Shaping a helical minibinder against an anti-anti-sigma factor

A single tryptophan, set in a helix, stands out among the residues of this binding site. It belongs to the target, the anti-anti-sigma regulatory factor of Paramagnetospirillum magneticum.

Target sequence: MDQIQFASFRPWSHKKSRSILTRWATEEFEYHMNISISHQDDTLTVRLDGTMDYTVTSQMNSLISDIGSIKAARVVVDLTKVARVDSVGLGMLHLAKDEIVSNGRHLTLRGASGNVRRLFELTDGDSSFHFE

The starting binder has 87 residues and meets the target with two helices: MDEEDEEGSIEIREVRLEVRSKERYVRKIRAIVYAMRFLYQALKRVLENPDDDDEEKIEKILFIVRQILEIFIEYIEMIREIRRRRA

Predicted structure:
């Protein structure tokens, strides 16, 4: 069972300039989403916590690479704690789905509800996502 | 000016962020183009589906159009950010 967590930034020391604004934007940009990966019984479960937008592009690229290197017949992406997916997140998850499905693996979206669920249902013309 | 931004963690530094900002813009453009393809295909399916009643079609169309407009907003904000960095 593997878990990936990104390091949190250090406690903010007092600064006298506009660097507070720059640092806030930088740190929030890099850690808008937490990713946990677990592998059990030929199922790779990826739990996403946070907002799936453009700030997570490099996290998602790393995740796609990790999913490709971990052999499991079933991949579950748990969106229960994902508050929002914008157009960038939509595109990134479809890229991940294409990679998973092209390798003969199954992809399940768990816990997608409301607008997130609707977004993926409407854009999944080949019905390649399974929802639970 | 100021004391320090320390190193020694996995924290992304300001210099790396500038380089990665350009890479992020390219990746964001790729993701936006991919999302637009899927939204356009979804819109085509809704417009061409004879089985939906009019109310259901209108609801789906409005939802999809809102997503497309949000893409344009994201694109505009990206352009404005790039211009800020040139100024």
């Amino acid at each position: 069972m593997d878990q990936i967590q990104f390091a949190s930034f250090r406690p903010w020391s007092h600064k006298k300039s506009r660097s507070i604004l720059t640092r806030w934007a930088t740190e929030e940009f890099e850690y808008h989403m937490n990713i946990s990966i677990s592998h059990q019984d030929d199922t790779l479960t990826v739990r996403l916590d946070g907002t799936m937008d453009y700030t997570v592009t490099s996290q998602m690229n790393s995740l796609i690479s990790d999913i490709g290197s971990i052999k499991a017949a079933r991949v579950v992406v748990d969106l229960t704690k994902v508050a929002r997916v914008d157009s960038v997140g939509l595109g990134m998850l479809h890229l991940a789905k294409d990679e998973i499905v092209s390798n003969g693996r199954h992809l399940t979206l768990r816990g997608a509800s409301g607008n997130v669920r609707r977004l993926f249902e409407l854009t999944d013309g080949d019905s390649s996502f399974h929802f639970e | 000016m100021d004391e320090e931004d320390e190193e020694g963690s996995i924290e992304i530094r300001e210099v790396r962020l500038e380089v990665r900002s350009k890479e992020r813009y390219v990746r964001k453009i790729r993701a936006i183009v991919y999302a637009m393809r899927f939204l356009y295909q979804a819109l085509k399916r809704v417009l061409e589906n004879p089985d939906d009643d009019d109310e259901e079609k209108i609801e789906k169309i409005l939802f999809i159009v809102r997503q497309i407009l949000e893409i344009f907003i994201e694109y505009i904000e990206m352009i404005r950010e790039i211009r800020r960095r040139r100024a």

Every structure here is a prediction, and effects on binding are judged by computation from those models, with nothing measured. Each variant is compared with the baseline, the best design so far. All swaps are in the binder.

What happens with Arg27Phe, in the binder's first helix?

Result: The variant ranks higher and becomes the baseline. Arginine lay against target Thr57 alone. With the binder in a shifted position, phenylalanine keeps that neighbor and adds Met60, Asn61, Ile64, Met92 and Leu95. This largely greasy patch probably suits an aromatic ring better than a charged group.

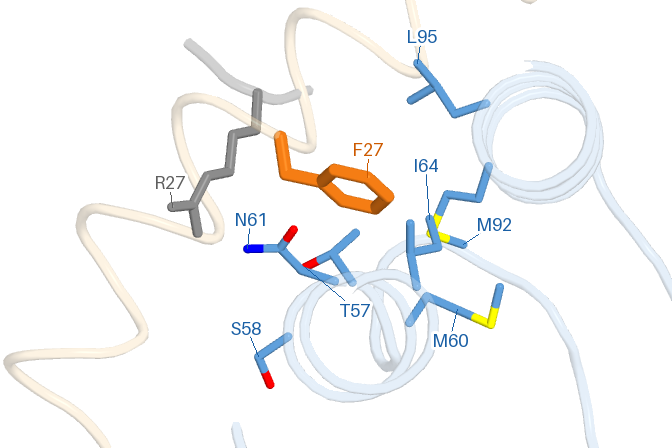
Arg27Phe near target Thr57, Met60, Ile64, Met92 and Leu95, with the old side chain gray, the new one orange and target residues blue. The close-ups each come from a single predicted structure, whose polar contacts are dashed; the description keeps to bonds found in a majority of the models.

How does Gln67Leu, in the second helix, fare?

Result: It ranks higher and is carried forward. Glutamine hydrogen-bonded to target Ser87 through both side chain and backbone. Leucine keeps only the backbone bond, and the binder moves. The side-chain bond is evidently dispensable, but the contacts do not explain the gain.

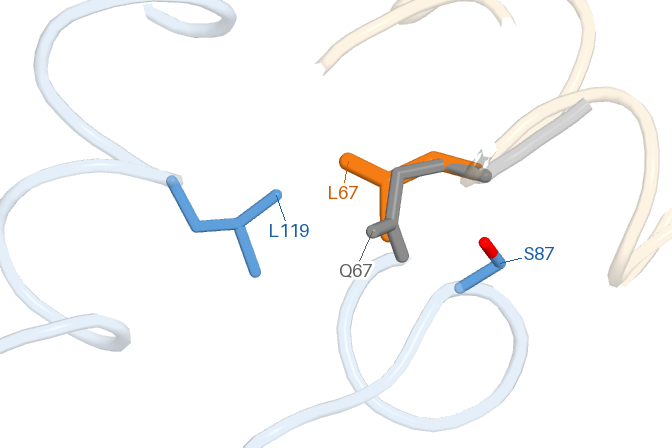
Gln67Leu beside target Ser87 and Leu119, with the old binder overlaid on the new pose.

What about Ala31Asn, in the first helix?

Result: This variant ranks far lower, and the prediction cannot place the binder with confidence. Alanine nestles against target Gly91 and Met92. Because glycine has no side chain, helices can approach closely there, and a larger, polar asparagine plausibly disrupts that fit.

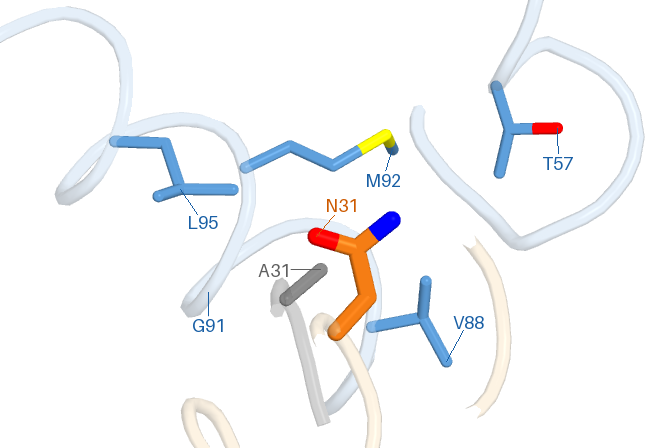
Ala31Asn overlaid on the earlier pose, near target Val88, Gly91 and Met92.

What does Glu77Ala do in the second helix?

Result: The ranking is about the same, so the baseline stays. Glutamate touched target Ile20 and formed a salt bridge with Arg23. Alanine has no lasting partner in the altered pose, suggesting that this charge pair adds little.

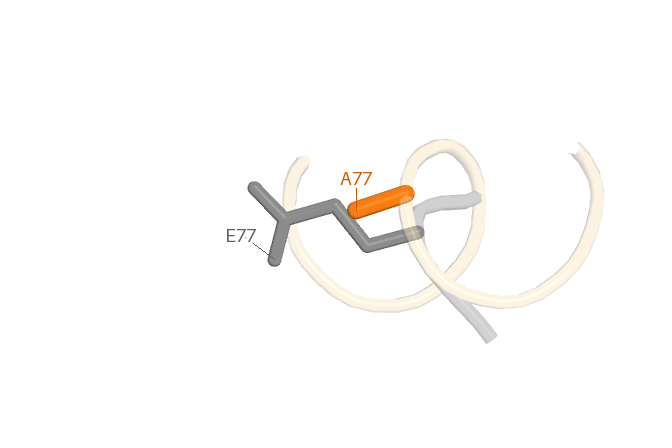
Glu77Ala with the old binder overlaid on the new pose and no target residue close enough to draw.

And Arg84Ile, near the end of that helix?

Result: It ranks level with the baseline and is not kept. Neither side chain steadily contacts the target, which fits the indifference to charge here.

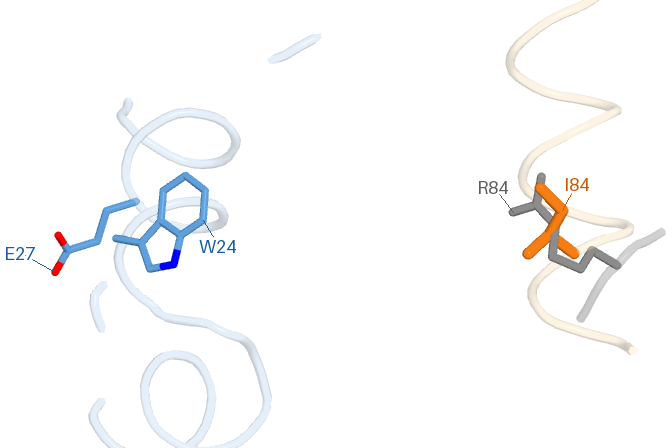
Arg84Ile with target Trp24 and Glu27.

How do Ala31Val and Glu81Tyr, one in each helix, work together?

Result: The pair ranks lower. Valine still meets target Met92 but loses Gly91. Tyrosine replaces a glutamate that sat near the like-charged target Glu27, and reaches Leu21 and Thr22. As the binder shifts, its Phe27 loses target Met60 and Leu95. Crowding at position 31 is a plausible cause, though the two swaps cannot be separated.

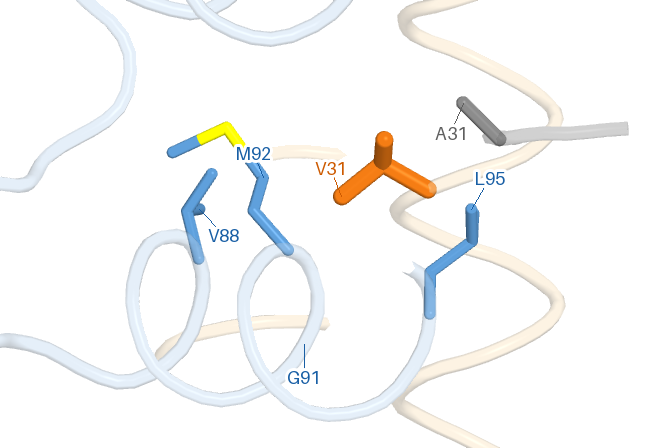
Ala31Val among target Val88, Gly91, Met92 and Leu95.

What follows from Arg45Asn, in the first helix?

Result: The design ranks lower. Arginine hydrogen-bonded to the backbone of target Leu122 and Thr123 and rested against Gly125, where a helix gives way to a loop. Asparagine holds no steady contact, and the pose changes. It is probably too short to reach those backbone groups.

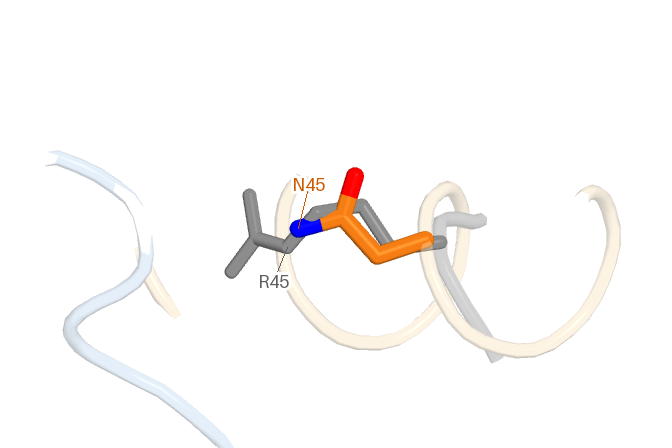
Arg45Asn with the old binder overlaid on the new pose and no target residue within drawing range.

Where does the second-helix pair Glu74Gln and Glu81Arg land?

Result: It ranks about even, leaving the baseline in place. Glutamine retains contact with target Tyr54 and Val88, giving up both a salt bridge to Arg23 and a repulsion from Asp86. Arginine removes the like-charge pairing with target Glu27 and hydrogen-bonds to Tyr54. Gains and losses may cancel in the shifted pose, or all may be minor.

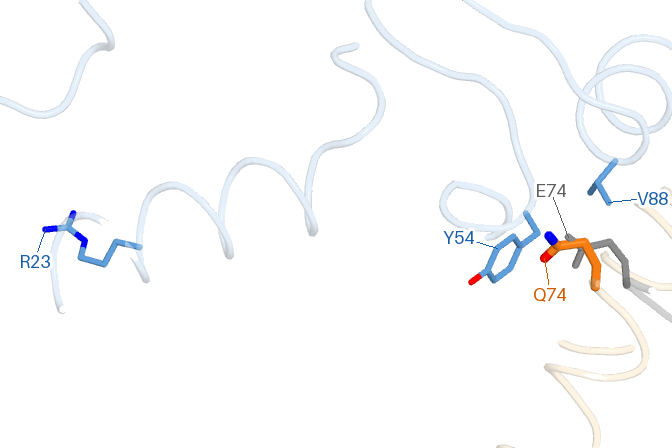
Glu74Gln with target Arg23, Tyr54 and Val88.

What comes of Arg13Gln in the first helix with Ile64Val in the second?

Result: The ranking hardly moves, and neither swap is kept. Both positions lack steady target contacts before and after. Binder Ile71 picks up target Val88, without evident benefit.

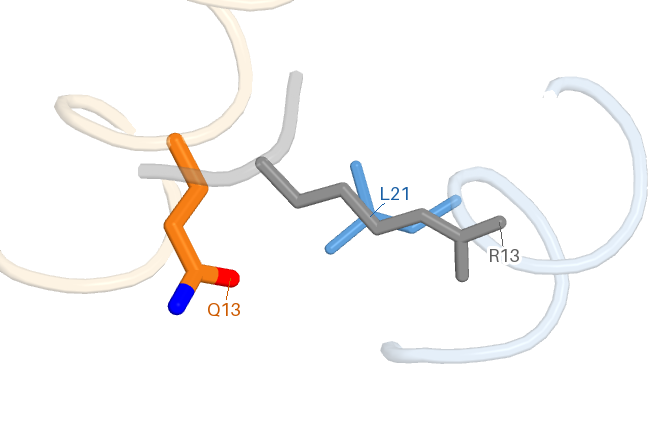
Arg13Gln and target Leu21, with the old binder overlaid on the new pose.

How does the first helix take Ala31Thr?

Result: The variant ranks lower. Threonine keeps target Gly91 and Met92 and adds Val88 as the binder moves, so an extra contact need not help. Together with asparagine and valine, it suggests that this spot has little room beyond alanine's methyl group.

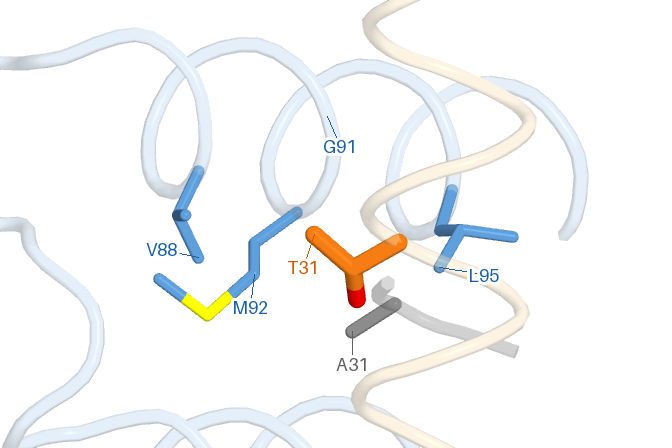
Ala31Thr among target Val88, Gly91, Met92 and Leu95.

What is the effect of Glu59Gln, in the second helix?

Result: It ranks much like the baseline, which stays. The pose shifts, but both side chains only graze target Arg118. The salt bridge they might be expected to differ over, present in the starting model, is already absent from the baseline.

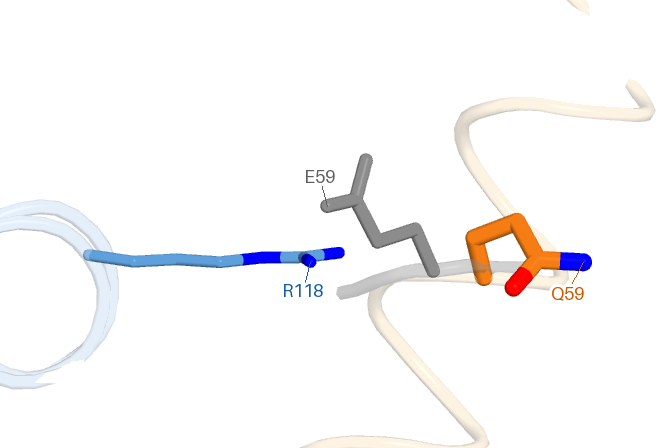
Glu59Gln near target Arg118, with the old binder overlaid on the new pose.

What happens with Tyr34Leu, in the first helix?

Result: This swap ranks higher and joins the baseline. Tyrosine lay across target Gly91, His94, Leu95 and Asp98, hydrogen-bonding to the aspartate. Leucine keeps just His94 and Leu95. A smaller nonpolar side chain may let the repositioned helix settle better, though the contacts alone do not show why.

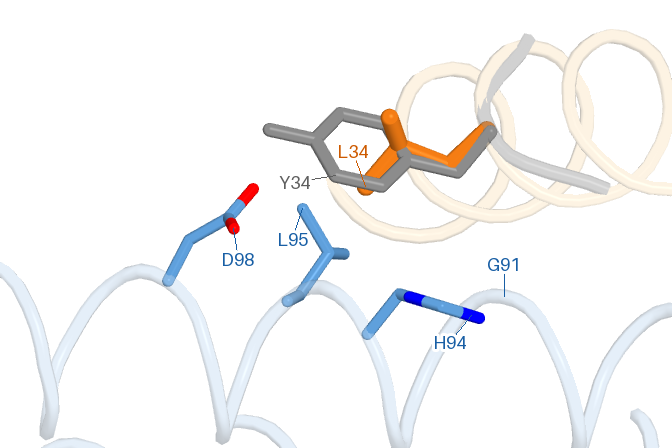
Tyr34Leu with target Gly91, His94, Leu95 and Asp98.

How about Ala35Gly in the first helix with Leu62Glu in the second?

Result: Together they rank higher, and both are carried forward. Alanine brushed target Ser87 and Gly91, and glycine lightly touches these and Leu90. Position 62 has no steady contact either way. The binder shifts so that its Arg24 meets target Glu28 and its Tyr25 meets Ala25 and Thr26, while other contacts lapse, including Leu67's backbone bond to target Ser87. Glycine might allow a closer approach, and glutamate might suit a solvent-facing spot, but neither can be credited alone.

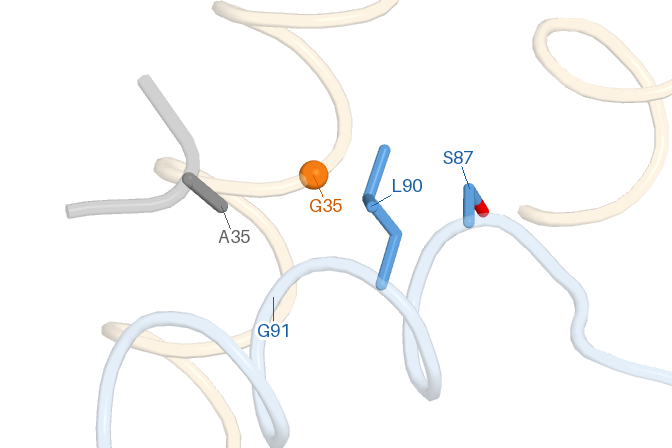
Ala35Gly beside target Ser87, Leu90 and Gly91.

What does Phe27Leu do in the first helix?

Result: It ranks lower. Leucine still reaches target Thr57, Asn61 and Met92 but loses Met60, Ile64 and Leu95. The binder moves, and its Tyr25 parts from target Ala25 and Thr26. Being nonpolar seems insufficient here, as the patch apparently also needs the ring's breadth.

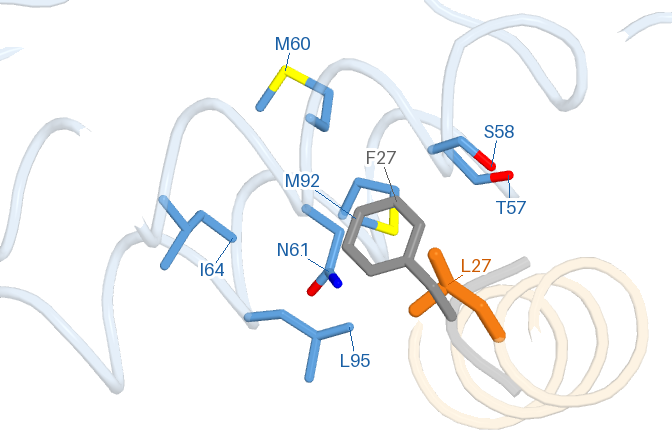
Phe27Leu with target Thr57, Met60, Asn61, Ile64, Met92 and Leu95.

And the charge reversal Arg16Glu, early in that helix?

Result: The ranking is essentially unchanged, and the swap is left behind. Neither residue has a steady partner on the target.

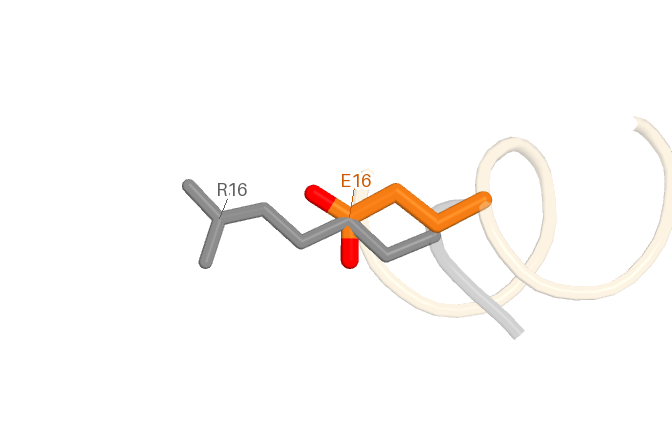
Arg16Glu with no target residue close enough to draw.

How does Tyr75Ile, in the second helix, compare?

Result: It ranks alongside the baseline without replacing it. Tyrosine touched target Ile20, Leu21 and Trp24, whereas isoleucine has no lasting contact. In the shifted pose, binder Arg24 loses its salt bridge to target Glu28, and binder Leu34 regains His94. The lost contacts seem to be dispensable or offset.

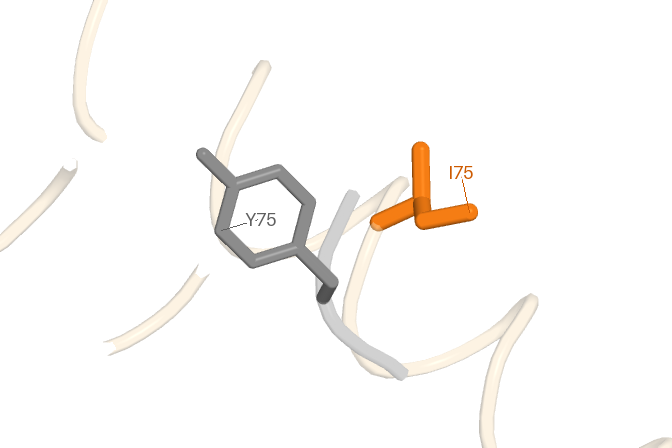
Tyr75Ile with the old binder overlaid on the new pose and no target residue near enough to draw.

The best design overall carries Arg27Phe, Tyr34Leu, Ala35Gly, Leu62Glu and Gln67Leu. It ranks far higher than the start, and its interface is predicted with confidence.

Final sequence: MDEEDEEGSIEIREVRLEVRSKERYVFKIRAIVLGMRFLYQALKRVLENPDDDDEEKIEKIEFIVRLILEIFIEYIEMIREIRRRRA

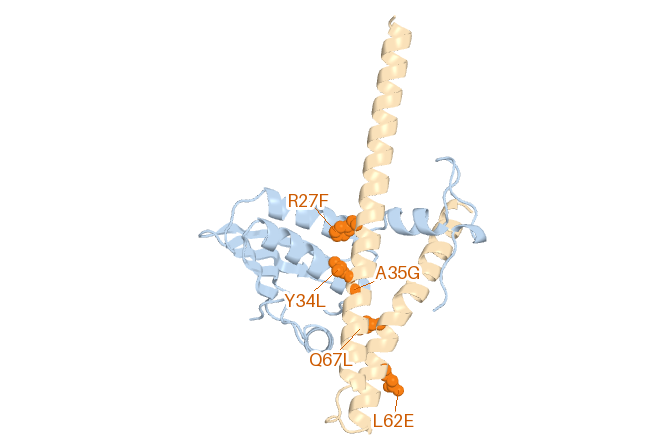
The final complex, with the target pale blue, the binder pale orange and side chains that differ from the start shown as orange spheres.

For this target, the predictions favor a first helix with a broad aromatic side chain at binder position 27, covering the patch around target Met60, Ile64, Met92 and Leu95. They favor a small alanine at 31, against target Gly91 and Met92, and a long arginine at 45, reaching the backbone of target Leu122 and Thr123. Leucine is preferred to tyrosine at 34 and to glutamine at 67, despite the hydrogen bonds given up. Glycine at 35 and glutamate at 62 are supported only as a pair.

In the final model, binder Phe63 also lies against target Leu119 and Leu122, and binder Ile32 and Met78 against Trp24, though no swap tests them. The predictions argue against enlarging position 31 or shortening the side chains at 27 and 45, and they show little to gain from the charge changes tried elsewhere along the binder.